# Side-chain swaps in a nanobody against a ferritin-like protein

The starting design is a nanobody modelled against a helical surface of a ferritin-like domain-containing protein from Methylorubrum.

Nanobody: EVQLVESGGGLVQPGGSLRLSCAASGRTFSIIAMGWFRQAPGQEREFVALILSDVDFTDYSDSAKGRFTISRDNAKNTVYLQMNSLKPEDTGVYFCAALVSGRLPRHYWGQGTQVTVSS

Target: MSAPGSLKDVYLDEMKDLWSANDQMTRAVQQLSDQASEPKLKQMLQDAVGGIGKHTDILKSLIEENGGTTSPEHCKGMEGLVTEALKHGIKEAPSDGRLRDVQIIAQYQRMSHYGLAGFGSAAAYAKALGKTDQESKLKTAVSEIYKGDEFASRLAESVERAAA

Co-folded model of the target and the binder:
Amino acid sequence: MSAPGSLKDVYLDEMKDLWSANDQMTRAVQQLSDQASEPKLKQMLQDAVGGIGKHTDILKSLIEENGGTTSPEHCKGMEGLVTEALKHGIKEAPSDGRLRDVQIIAQYQRMSHYGLAGFGSAAAYAKALGKTDQESKLKTAVSEIYKGDEFASRLAESVERAAA
Amino acid sequence: EVQLVESGGGLVQPGGSLRLSCAASGRTFSIIAMGWFRQAPGQEREFVALILSDVDFTDYSDSAKGRFTISRDNAKNTVYLQMNSLKPEDTGVYFCAALVSGRLPRHYWGQGTQVTVSS
């Protein structure tokens, strides 16, 4: 158990946490995709798996660029979010497809917001460390997460209206 | 429970400038991000700019980068979009969006403000 000794250590720790988080989220989102009823939602979740993978590749590249090594560190924050997502979207999911989709979208967005905050912080750390190229790649990930979340919100409105 | 009111839209000639405002009220402490989107007739709503609440972070679409600047005034719970070097392609309804964090995440939207860049 050690506290970070520098902003560079904080930055590396955040990226390693996000890597673990993204791996966990990918598996959860794939399972939720299988359970989704609305075709647009199923497609959005399938596309998100690809996007999460691209963001993970960015993290791996940046960790290496900063001289860090991959270490097994489990993201407990995302573990909790995944547990809830699988509970509501699969284990205790409504049999009605519209109600199930409402649950799936909400759980996806909660996980997505973890990434939004994390990549945003990582980008801010990269900026503070003067790592302009790294900041740019992380900002791209933040914006992609944000835009995907906005699309999810539009689907949520549509599905919630239909389920009412 | 977040309400957003946009203002500052209007008619402007190509090359001109406009400053859009988005005043937030209600449970504003829960907002984790603010953004601007726009929608031209017959088009899907598209991302323009993003600002995060808790960190020094802004980003822009390719079409906005270099011409538009998003900023905030926390004392007024207001986000701004300064739009310079406007082009006819920038014409559309501009929407402010607030992303609220919590157990049940929500996007809140304003009514939109019309921006028309006449050629």
């Amino acid at each position: 158990m050690s506290a970070p000794g520098s902003l560079k250590d904080v930055y590396l720790d955040e990226m390693k946490d996000l890597w673990s988080a993204n791996d966990q989220m990918t598996r959860a989102v794939q399972q939720l995709s299988d359970q989704a009823s609305e075709p647009k939602l199923k497609q959005m979740l399938q596309d998100a798996v690809g996007g999460i993978g691209k963001h993970t590749d960015i993290l791996k590249s940046l960790i290496e660029e900063n001289g860090g090594t991959t270490s097994p560190e489990h993201c407990k924050g995302m573990e909790g979010l995944v547990t809830e997502a699988l509970k509501h979207g699969i284990k205790e999911a409504p049999s009605d497809g519209r109600l199930r989709d409402v649950q799936i979208i909400a759980q996806y967005q909660r996980m997505s917001h973890y990434g939004l905050a994390g990549f945003g912080s990582a980008a801010a750390y990269a900026k503070a460390l003067g790592k302009t190229d790294q900041e740019s790649k992380l900002k791209t990930a933040v914006s992609e997460i944000y835009k995907g979340d906005e699309f999810a919100s539009r689907l949520a409105e549509s599905v919630e209206r239909a389920a009412a | 429970e977040v309400q957003l009111v946009e203002s500052g839209g209007g008619l402007v000639q190509p090359g001109g400038s406009l400053r859009l405002s988005c005043a937030a009220s209600g449970r504003t402490f829960s907002i984790i991000a603010m953004g601007w989107f726009r929608q031209a007739p017959g088009q899907e709503r598209e991302f323009v700019a993003l600002i995060l609440s808790d960190v020094d972070f802004t980003d822009y679409s390719d079409s906005a980068k270099g011409r538009f600047t998003i900023s905030r005034d926390n004392a007024k719970n207001t986000v701004y979009l300064q739009m310079n070097s406007l082009k006819p392609e920038d014409t559309g309804v501009y929407f402010c969006a607030a992303l609220v964090s919590g157990r049940l995440p929500r996007h809140y939207w304003g009514q939109g403000t019309q921006v028309t860049v006449s050629s």

Numbering is sequential along each chain. The binder's CDR2 loop lies across target L116, A123, K139 and V142, while CDR3 reaches from target Q109 and H113 to E160. CDR1 also touches H113, and framework aromatics cover target Y146, K147 and E150.

All structures and outcomes here are computed, not measured. Each mutant is compared with its parent, the best design so far.

## R106Y

Binder R106 in CDR3 forms a salt bridge with target E160. The tyrosine mutant is far inferior by the score. It has no reliable predicted pose, possibly because a neutral ring cannot replace the charge pair.

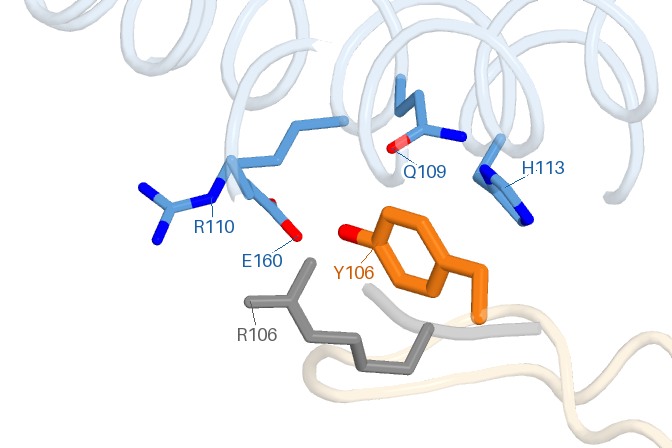
R106Y, with the old side chain gray, the new one orange, and target Q109, R110, H113 and E160 blue. Only one of the repeated predictions is pictured each time, with dashes for its possible hydrogen bonds; the text follows the consensus of the predictions, so the two can differ.

## D59Q

Binder D59 in CDR2 rests against target K139 and hydrogen-bonds to S143. Glutamine is superior by the score, and this mutant becomes the parent. Q59 keeps the K139 contact but loses the hydrogen bond, so the contacts do not explain the gain.

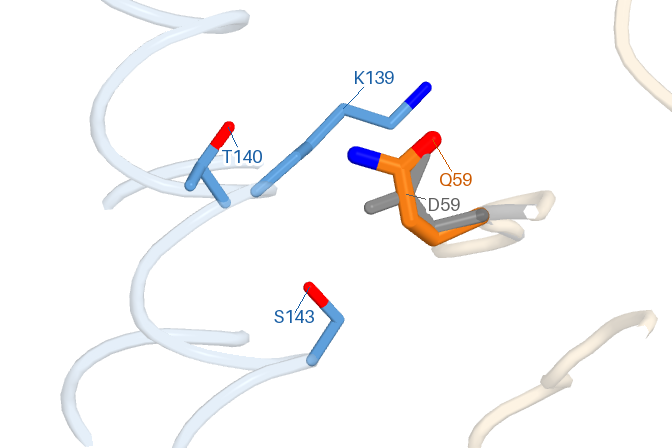
D59Q beside target K139, T140 and S143.

## P105K

In CDR3, P105 lies against target Q109 and H113. With lysine, the design is far inferior by the score and cannot be placed confidently. The loop may need proline's compact, rigid ring.

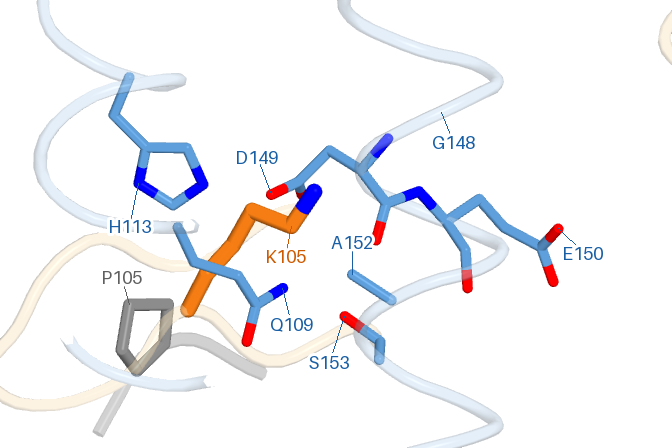
P105K laid onto the parent's pose, near target Q109, H113, D149 and S153.

## F57Y

Binder F57 in CDR2 nestles among target A123, K139 and V142. Tyrosine proves far inferior by the score. No dependable pose emerges, suggesting that this largely nonpolar site cannot accommodate an added hydroxyl.

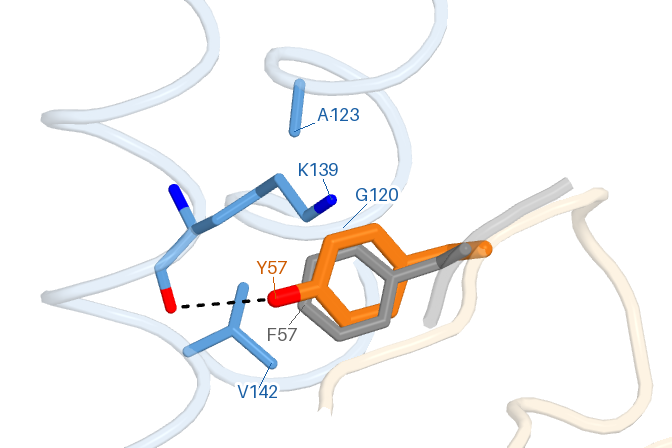
F57Y among target G120, A123, K139 and V142.

## D56L

This swap replaces CDR2's D56, which forms a salt bridge with target K127. The mutant is about level by the score, and the parent stays. Leucine only grazes target A124, so the bridge appears to contribute little.

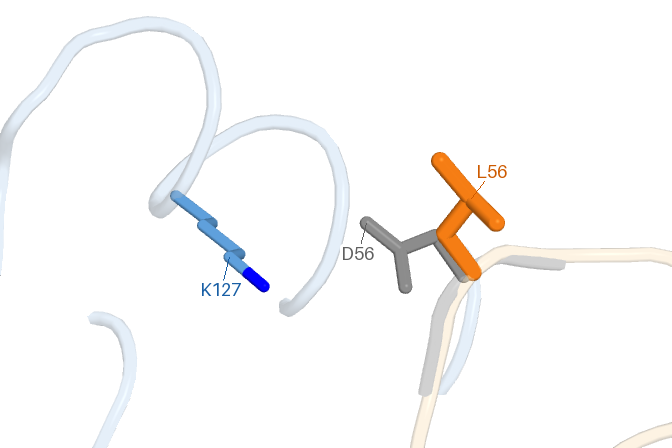
D56L beside target K127.

## R103W

Binder R103 in CDR3 sits near target R110, another positive charge. The tryptophan mutant is far inferior by the score. It removes the like-charge pairing and gains a backbone hydrogen bond to R110, which leaves the loss unexplained by contacts.

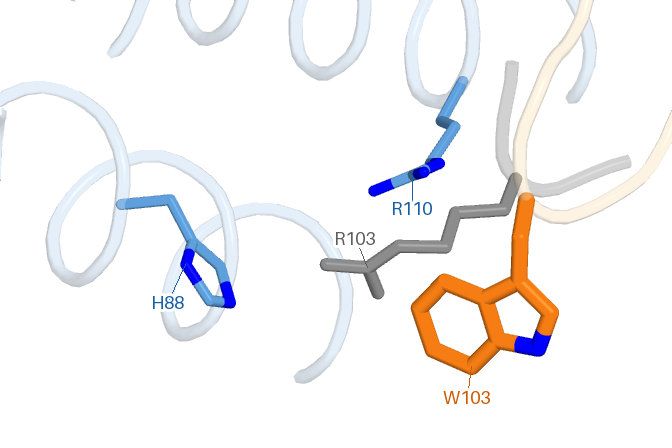
R103W with target H88 and R110.

## L52F

In CDR2, L52 leans on target L116. Phenylalanine is inferior by the score. The ring keeps that contact and adds target G120 and V142. Elsewhere, binder G35 gains a backbone hydrogen bond to target Y146, while binder A33 loses Y146 and binder H107 loses target S153. The extra bulk probably shifts how the nanobody sits.

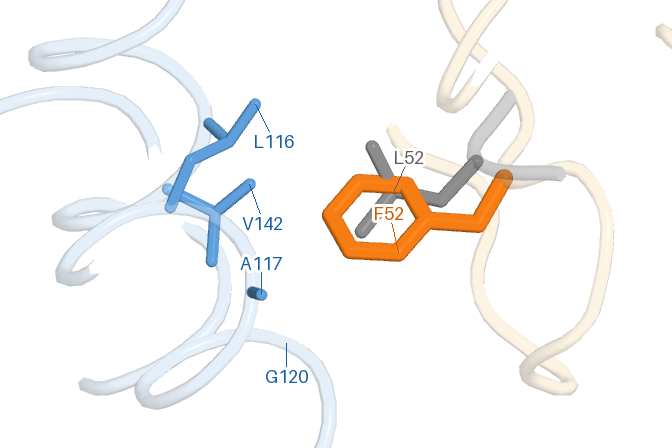
L52F among target L116, A117, G120 and V142.

## L99Y

Binder L99 in CDR3 touches target H113 and Y146. Swapping in tyrosine gives a design far inferior by the score. Its placement is uncertain, and the ring may fit poorly between those two target rings.

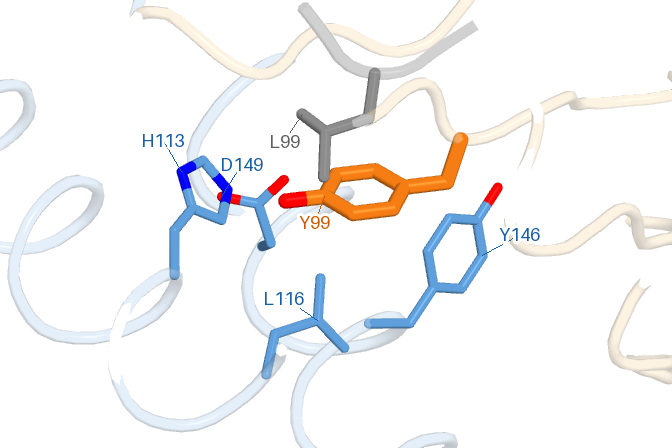
L99Y with target H113, L116, Y146 and D149.

## P105V

Valine replaces binder P105, which contacts target Q109 and H113. The result is far inferior by the score, with no trustworthy pose. Since a small nonpolar residue fails as lysine does, proline's shape or backbone restraint probably matters.

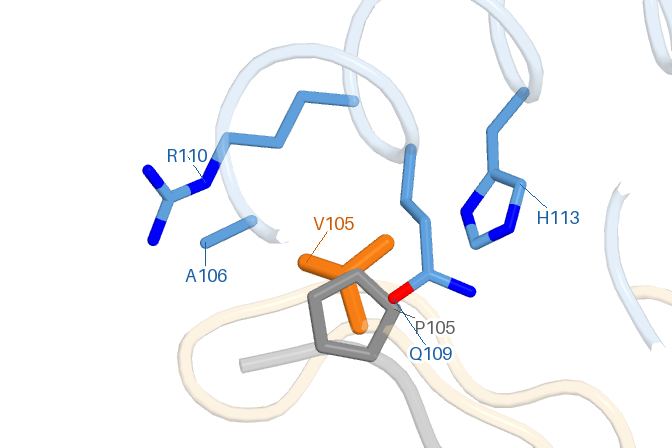
P105V near target A106, Q109, R110 and H113.

## D56M

Methionine replaces binder D56, the charge partner of target K127. The design is essentially unchanged by the score, so aspartate stays. M56 brushes target A124, and binder A33 loses contact with target Y146. Again the bridge seems dispensable.

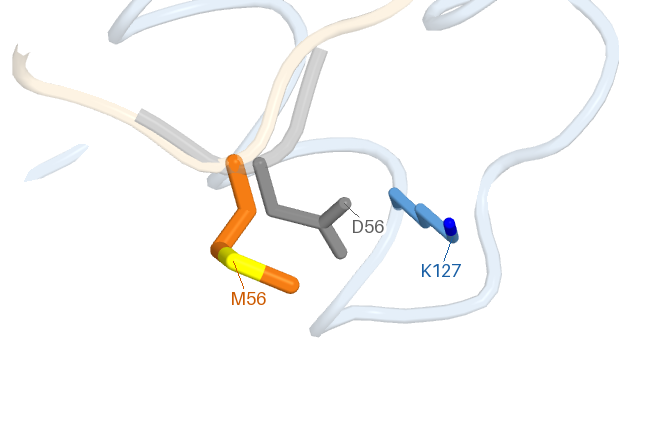
D56M beside target K127.

## L99H

Histidine takes the place of binder L99 against target H113 and Y146. This mutant is far inferior by the score. H99 keeps Y146 and hydrogen-bonds to target D149, but loses H113, while binder H107 loses D149. Together with L99Y, this suggests that the site prefers an aliphatic side chain to a polar ring.

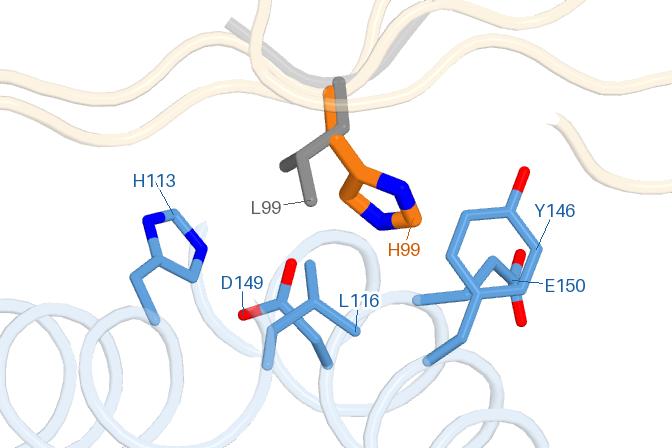
L99H with target H113, L116, Y146, D149 and E150.

## L104Y

Binder L104 in CDR3 makes only glancing contact with target A106. Tyrosine is superior by the score and joins D59Q in the parent. Y104 settles against A106 and hydrogen-bonds to target Q103, so its longer reach and polar tip probably engage surface that leucine leaves unused.

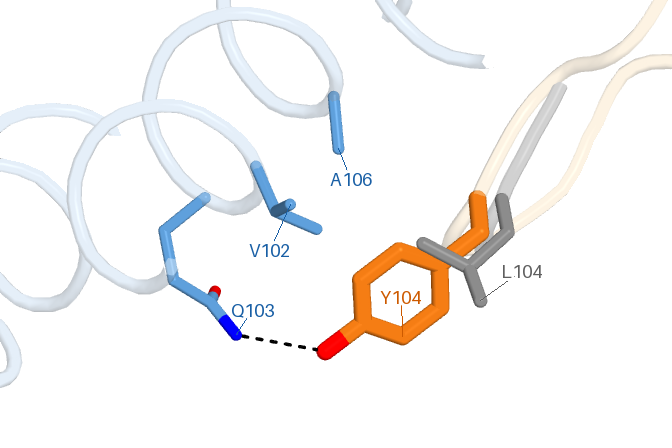
L104Y beside target V102, Q103 and A106.

## L52I

Binder L52, resting on target L116, becomes its isomer isoleucine. By the score, the mutant is far inferior. I52 only skims target L116, G120 and V142. Branching nearer the backbone apparently loosens the fit, and with L52F this points to a need for leucine's particular shape.

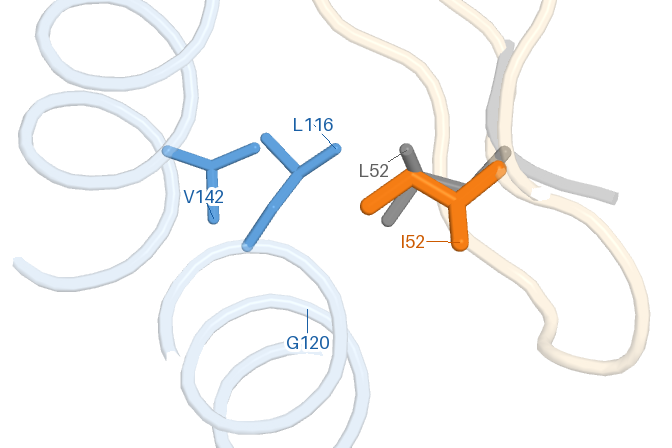
L52I near target L116, G120 and V142.

## S101D

In CDR3, S101 scarcely reaches target H113. The aspartate mutant is superior by the score and becomes the parent, retaining D59Q+L104Y. D101 both presses against H113 and hydrogen-bonds to it, probably because the carboxylate extends farther than serine's hydroxyl and readily accepts a bond from the ring.

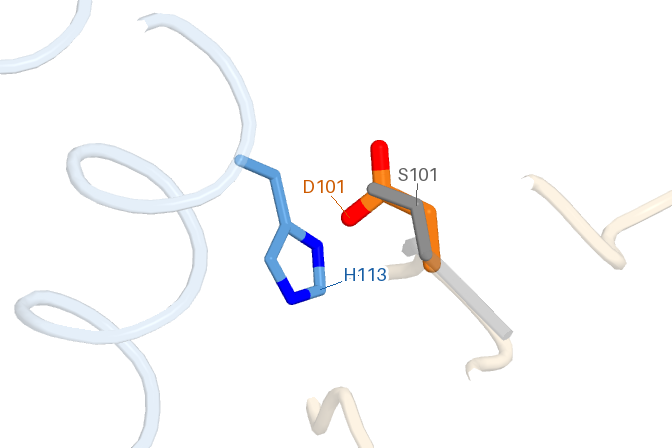
S101D beside target H113.

## L50R

Binder L50 in CDR2 sits against target S143 and Y146. Arginine is far inferior by the score and yields no convincing pose. Burying a long, charged side chain in this packed region is probably costly.

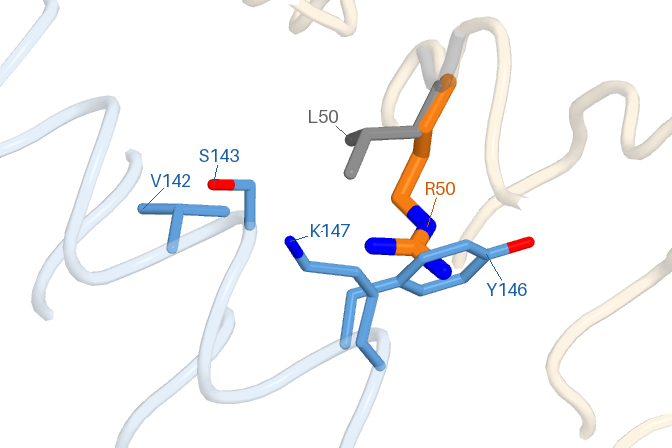
L50R laid onto the parent's pose, with target V142, S143, Y146 and K147.

## D101L

Leucine replaces binder D101, the hydrogen-bond partner of target H113. The design is far inferior by the score. L101 finds no consistent contact, and binder L99 loses target Y146 and D149. Leucine is roughly aspartate's shape, so the position seems to need polarity as well as reach.

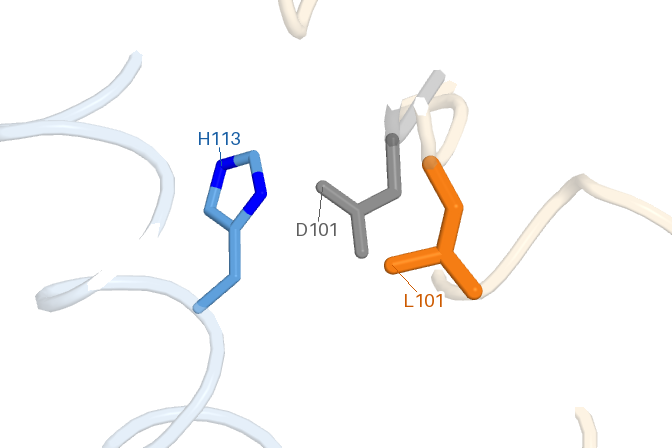
D101L beside target H113.

## G102D

Binder G102 in CDR3 lightly touches target R110. With aspartate, the mutant is far inferior by the score. D102 makes no lasting contact despite the nearby positive charge, and binder Y104 loses its hydrogen bond to target Q103. Glycine may permit a loop shape that aspartate disturbs.

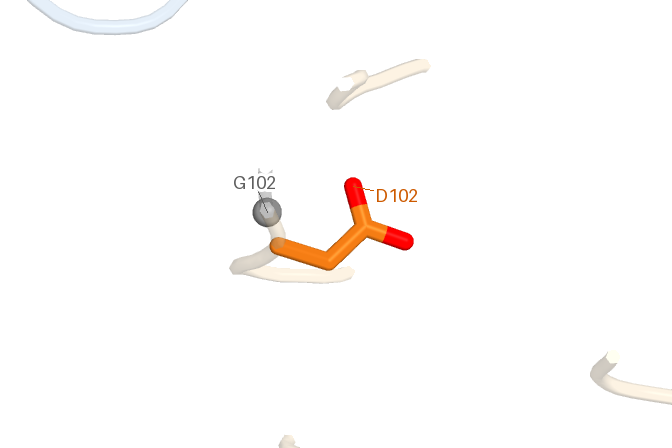
G102D, with no target residue close enough to be drawn.

## D59Q+S101D+L104Y

The best design overall carries these three swaps and is far superior to the start by the score, with a confidently predicted interface.

Final sequence: EVQLVESGGGLVQPGGSLRLSCAASGRTFSIIAMGWFRQAPGQEREFVALILSDVDFTQYSDSAKGRFTISRDNAKNTVYLQMNSLKPEDTGVYFCAALVDGRYPRHYWGQGTQVTVSS

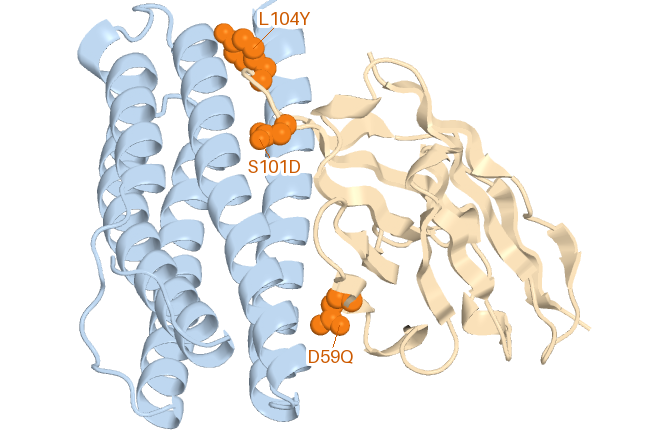
The final complex, with the target pale blue, the binder pale orange, and the side chains of D59Q+S101D+L104Y as orange spheres.

## What this target wants

The predictions favor a nonpolar cover over target Y146, supplied by binder A33, F37, F47, L50 and L99. Beside it, they favor binder L52 against target L116 and binder F57 against target A123 and V142. Every swap tried at binder positions 50, 52, 57 and 99 lowers predicted binding, even the conservative ones.

Around this core, the models favor polar groups that reach a partner: binder D101 to target H113, binder Y104 to target Q103, and binder R106 to target E160. Glutamine is preferred to aspartate at binder position 59, and in the final model it hydrogen-bonds to the backbone of target K139. Binder H107 bonds to target D149 and S153, though no swap tests it.

In CDR3, the predictions also favor keeping G102, R103 and P105, whereas CDR2 position 56 tolerates leucine or methionine. They argue against adding bulk or charge to the core, and against trusting a new contact without checking what the rest of the interface loses.